# Mutating an antibody Fv against Bacillus cereus UPF0223 protein BCAH187_A4080

The site on the Bacillus cereus UPF0223 protein BCAH187_A4080 poses a mixed chemical problem. Its N-terminal loop and nearby helices interleave acidic side chains with aromatic and aliphatic ones, so a binder must cover nonpolar surface while leaving carboxylates and exposed backbone with partners or water.

Target sequence: MEYQYPLDYDWSNEEMVTIVKFYEAIEKAYEKGIVREELMGLYRRFKEIVPSKAEEKKIDKEFQEVSGYSIYRAIQKAKEIEEEKLVKM

Starting Fv: VH: QVQLVESGGGVVQPGRSLRLSCAASGFTFSSYVMHWVRQAPGKGLEWVAVISTPKDKTYSVDSVKGRFTISRDNSKNTLFLQMNSLRAEDTAVYYCAKEKGNVKSPARMDVWGQGTTVTVSS VL: QSVLTQPPSVSAAPGQKVTISCSGSSSNIGILGVSWYQQLPGTAPKLLIYDNDKRPSGIPDRFSGSKSGTSTTLGITGLQTGDEADYYCGTWDVILASGVFGGGTKLTVL

Every structure and binding outcome described here is computed rather than measured. Numbering is sequential along each chain; binder residues are marked VH or VL, and unmarked residues belong to the target. Each mutant is made from, and compared with, the incumbent, the best design so far.

Initially, VH Val33, VH Val50, VH Glu99 and VL Trp92 help surround Tyr9. CDR-H2 meets Asp10, and CDR-L1 lies along the target's N-terminus.

## 1. VL A97N

For VL A97N, the predicted direction of binding is downward. In CDR-L3, VL Ala97 rests against Asn13. The mutant cannot be placed reliably on the target, so crowding by the larger amide is only a possible explanation. The starting design remains the incumbent.

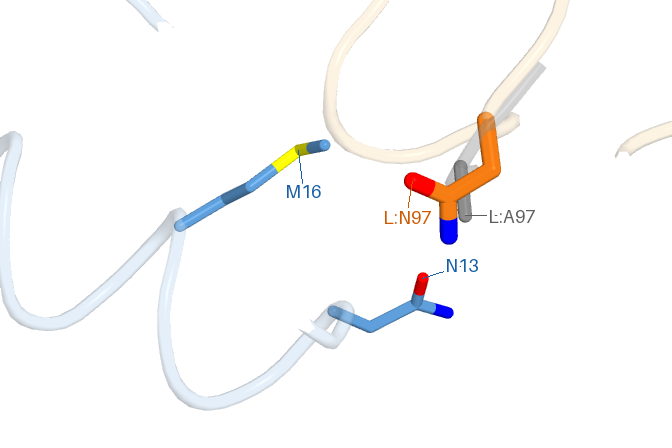
VL A97N near Asn13 and Met16, with the old side chain gray, the new one orange and target residues blue. In every panel, a dashed line is a polar contact in that particular model; the text follows the consensus of the predictions, so the two can differ.

## 2. VL I95F

Benchmarked against the incumbent, VL I95F ranks lower for predicted binding. This CDR-L3 isoleucine only grazes Asn13 and Val17, whereas phenylalanine settles against Val17. Elsewhere, CDR-H2 gains contacts from Asp10 to Ser12, but VH Tyr59 loses Tyr9 and VL Ile31 loses Met1. The ring may shift the binder unfavorably, and it is not retained.

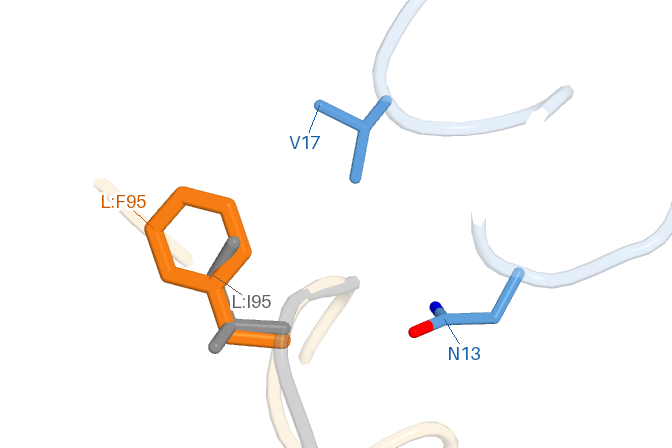
VL I95F with target Asn13 and Val17.

## 3. VH T53V/P106L and VL A97S

If VH T53V/P106L and VL A97S are applied, binding is expected to go up. In CDR-H3, VH Leu106 keeps proline's contacts with Leu7 and Tyr9 and adds Asp8. VL Ser97 hydrogen-bonds to Asn13, where alanine offered only packing, while VH Val53, like threonine, scarcely reaches Asp10.

Fuller loop coverage and the new hydrogen bond may both help, although no mutation is isolated. This mutant becomes the incumbent.

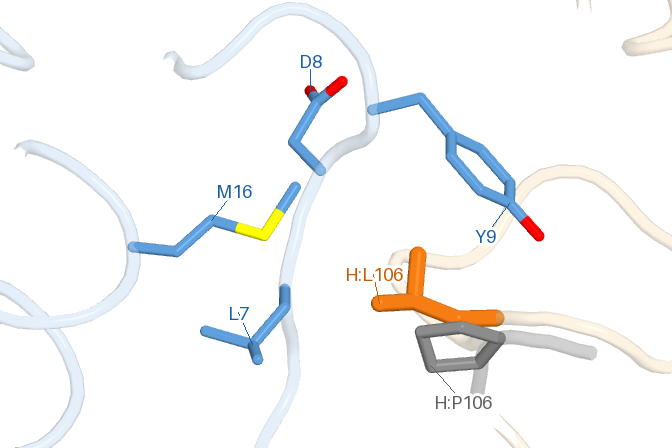
VH P106L with target Leu7, Asp8, Tyr9 and Met16.

## 4. VH K57R/N102R

Here VH K57R/N102R slightly raises predicted binding. In CDR-H2, VH Arg57 lies along Asp10, Trp11 and Ser12 as lysine did, and adds a hydrogen bond to the Asp10 backbone. VH Asn102 in CDR-H3 brushes Lys58, but its replacement finds no lasting partner. The contacts suggest a role for VH Arg57, though this pair cannot establish it. Both mutations carry forward.

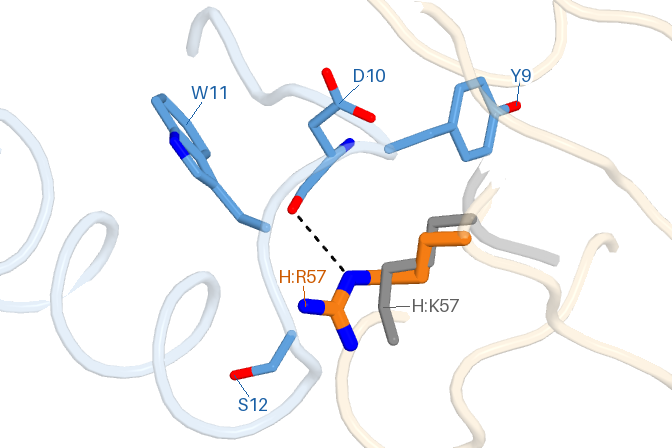
VH K57R beside the target stretch from Tyr9 to Ser12.

## 5. VH V33L and VL I31K

With VH V33L and VL I31K, modelled binding moves sharply downward. VH Leu33 in CDR-H1 still touches Tyr9. VL Lys31 preserves isoleucine's contacts with Met1, Tyr5 and Val20 and adds a salt bridge to Glu24. However, VH Val50 and VH Glu99 lose Tyr9.

Disturbed packing around that ring, or the cost of placing a charge on a nonpolar patch, could outweigh the salt bridge. Neither mutation is kept.

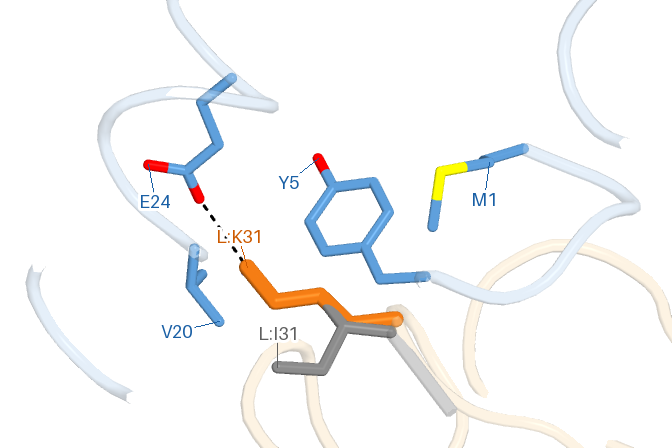
VL I31K with target Met1, Tyr5, Val20 and Glu24.

## 6. VH L106Y

Against the incumbent, VH L106Y ranks far lower for computed binding. Leucine fits against Leu7, Asp8 and Tyr9, while the tyrosine mutant has no dependable bound arrangement. A rigid, larger ring plausibly fits poorly this close to the target loop. Leucine stays.

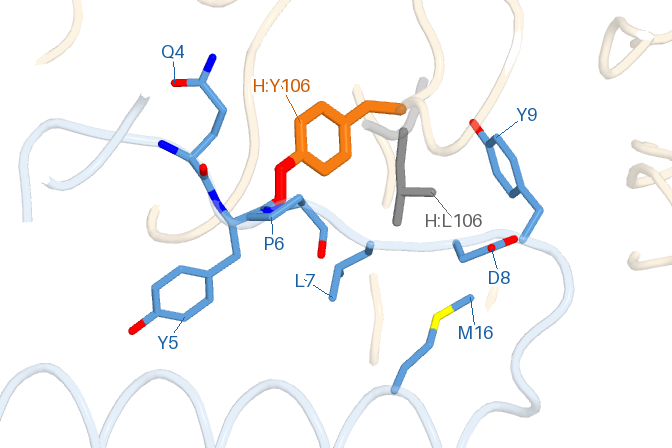
VH L106Y with target Gln4 through Tyr9 and Met16.

## 7. VH V103F/L106W/R108G

If VH V103F/L106W/R108G is introduced, binding is predicted to fall steeply. In the incumbent's CDR-H3, VH Val103 skims Glu62, VH Leu106 covers Leu7 to Tyr9, and VH Arg108 has no stable target partner. The mutant's placement is uncertain. Excess bulk from tryptophan would echo the tyrosine result, but glycine could also loosen the loop. The set is discarded.

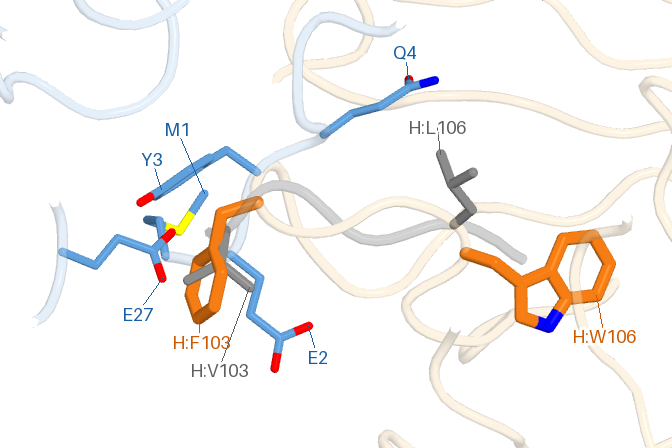
VH V103F/L106W with target Met1 through Gln4 and Glu27, the old binder overlaid on the new pose.

## 8. VH R57K

Here VH R57K lowers predicted binding. Lysine still touches Asp10 and Trp11 but gives up Ser12 and the hydrogen bond to the Asp10 backbone, and neighboring contacts rearrange. Because VH Arg102 remains, this reversal isolates the benefit of VH Arg57, whose guanidinium probably reaches the backbone more readily. The incumbent stands.

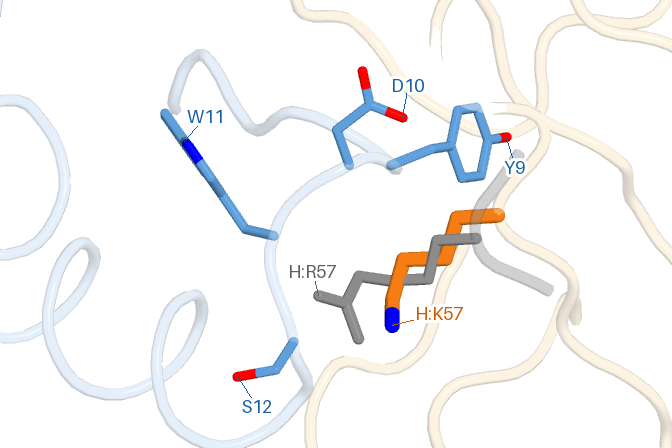
VH R57K with target Tyr9, Asp10, Trp11 and Ser12.

## 9. VH V50F/K55Q

For VH V50F/K55Q, the computed direction of binding is strongly downward. In CDR-H2, VH Val50 lies against Tyr9, and VH Lys55 bonds to Asp10 through its own backbone. No trustworthy complex emerges for the mutant. Phenylalanine may take space that Tyr9 needs, though an effect of glutamine cannot be excluded. Both are dropped.

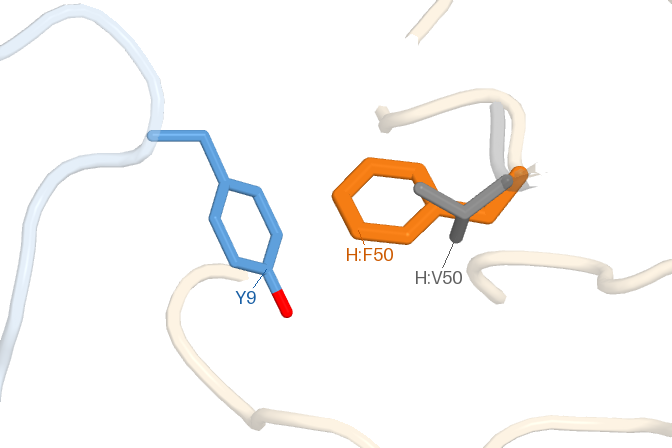
VH V50F with target Tyr9, the old binder superimposed on the new pose.

## 10. VH K55N

Compared with the incumbent, VH K55N ranks about equally for predicted binding. Asparagine keeps lysine's packing and backbone hydrogen bond with Asp10 and adds a side-chain bond to it. A positive charge therefore seems dispensable here, and the extra bond may merely replace one to water. Lysine is retained.

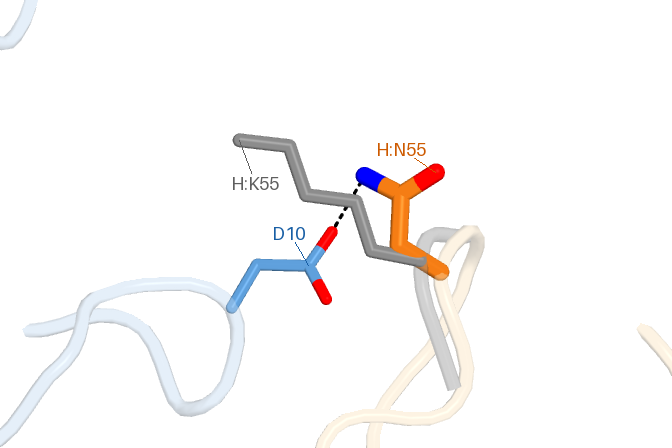
VH K55N with target Asp10.

## 11. VH V50M/E99W/S105W

If VH V50M/E99W/S105W is applied, binding is expected to drop greatly. Beforehand, VH Val50 and VH Glu99 flank Tyr9, the glutamate hydrogen-bonding to it, and VH Ser105 lightly touches Leu7 and Tyr9. Enlarging them together may overfill this region, but the mutant's geometry is too uncertain to show it. The incumbent is unchanged.

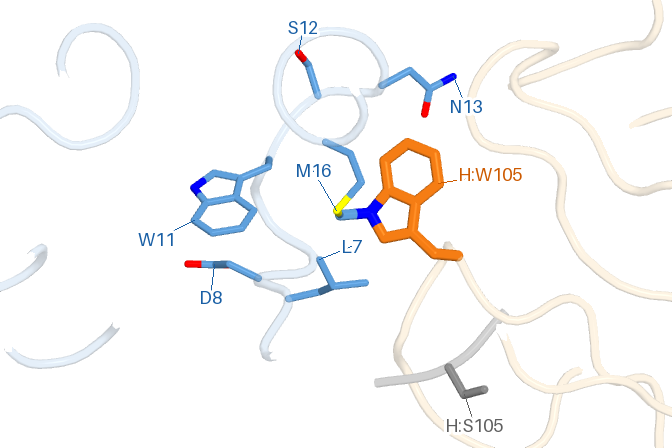
VH S105W with target Leu7, Asp8, Trp11 through Asn13 and Met16, the old binder overlaid on the new pose.

## 12. VL W92F

Here VL W92F raises modelled binding. The smaller CDR-L3 ring keeps tryptophan's contact with Tyr9 and also meets Met16, while VH His35 comes against Tyr9, suggesting a closer fit. VH Glu99 loses its packing and hydrogen bond with Tyr9, so that loss alone is unlikely to explain mutant 5. This mutant becomes the incumbent.

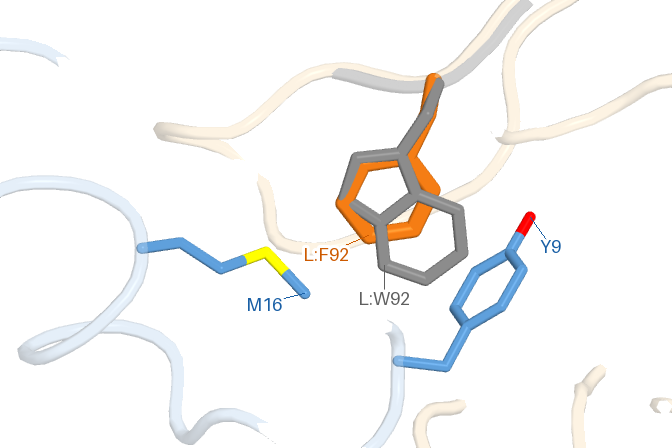
VL W92F with target Tyr9 and Met16.

## 13. VH K104Y/L106R and VL D51T

With VH K104Y/L106R and VL D51T, predicted binding heads steeply downward. In the incumbent, VH Lys104 contacts Pro6 through Asp8, Trp11 and Ile59 and forms salt bridges with Asp8 and Glu55. VH Leu106 covers Leu7 to Tyr9, and VL Asp51 in CDR-L2 touches Gln4.

The mutant has no reliable placement. Removing the charge between carboxylates and adding one beside nonpolar groups are both plausible costs. None of these mutations is kept.

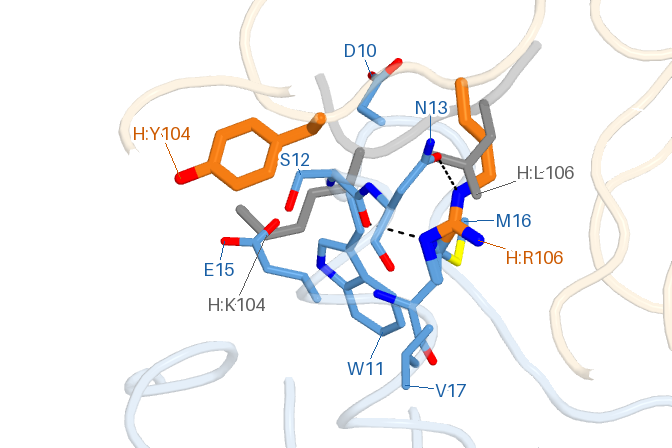
VH K104Y/L106R with target Asp10 through Asn13 and Glu15 through Val17, the old binder superimposed on the new pose.

## 14. VH V103F/A107G and VL S97A

Benchmarked against the incumbent, VH V103F/A107G with VL S97A ranks about level for predicted binding. VH Phe103 rests against Lys58 and Glu62, where valine only grazed Glu62. VH Gly107 preserves alanine's backbone bond to Tyr9, and VL Ala97 touches Asn13 without serine's hydrogen bond. Gains and losses may cancel, or each may be small. The incumbent stays.

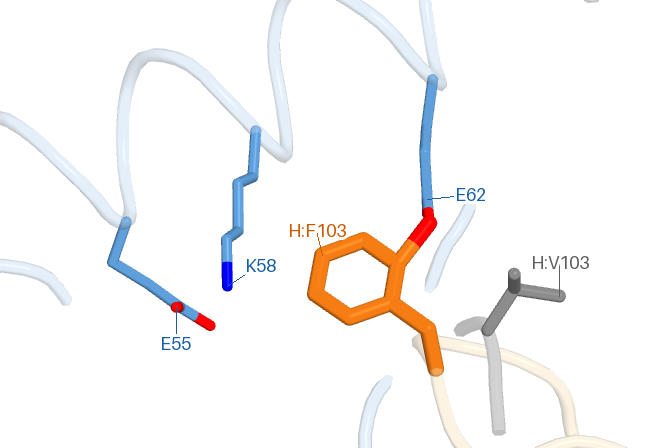
VH V103F with target Glu55, Lys58 and Glu62.

## Final design and target preferences

The best design is mutant 12, carrying VH T53V/K57R/N102R/P106L and VL W92F/A97S. Its predicted binding ranks far above that of the start, and its interface is modelled with confidence.

Final Fv: VH: QVQLVESGGGVVQPGRSLRLSCAASGFTFSSYVMHWVRQAPGKGLEWVAVISVPKDRTYSVDSVKGRFTISRDNSKNTLFLQMNSLRAEDTAVYYCAKEKGRVKSLARMDVWGQGTTVTVSS VL: QSVLTQPPSVSAAPGQKVTISCSGSSSNIGILGVSWYQQLPGTAPKLLIYDNDKRPSGIPDRFSGSKSGTSTTLGITGLQTGDEADYYCGTFDVILSSGVFGGGTKLTVL

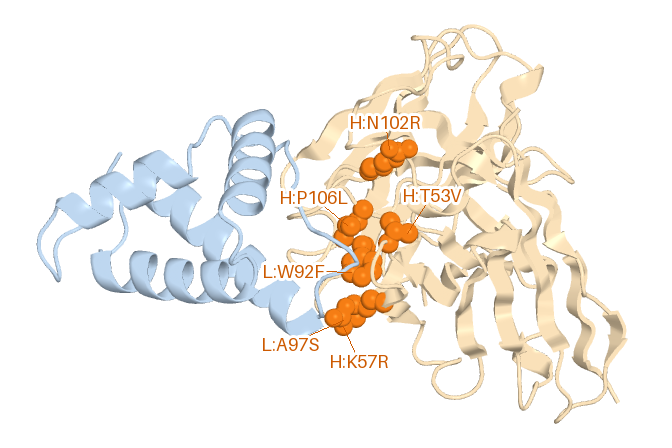
The final complex, with the target pale blue, the binder pale orange and side chains that differ from the start as orange spheres.

The predictions favor a close enclosure of Tyr9 by moderately sized side chains: phenylalanine over tryptophan at VL 92, leucine over tyrosine at VH 106, and the retained valines at VH 33 and VH 50. Around it, they favor arginine at VH 57 for the Asp10 backbone. The best model also has VH Lys104 between Asp8 and Glu55, and nonpolar VL Ile31 against Met1, Tyr5 and Val20, although neither is tested alone. VH 55 accepts lysine or asparagine, and VL 97 appears to suit a small serine or alanine.

The predictions argue against extra bulk around Tyr9, phenylalanine at VL 95 and asparagine at VL 97. They also caution against pursuing a new salt bridge or hydrogen bond at the expense of the surrounding fit.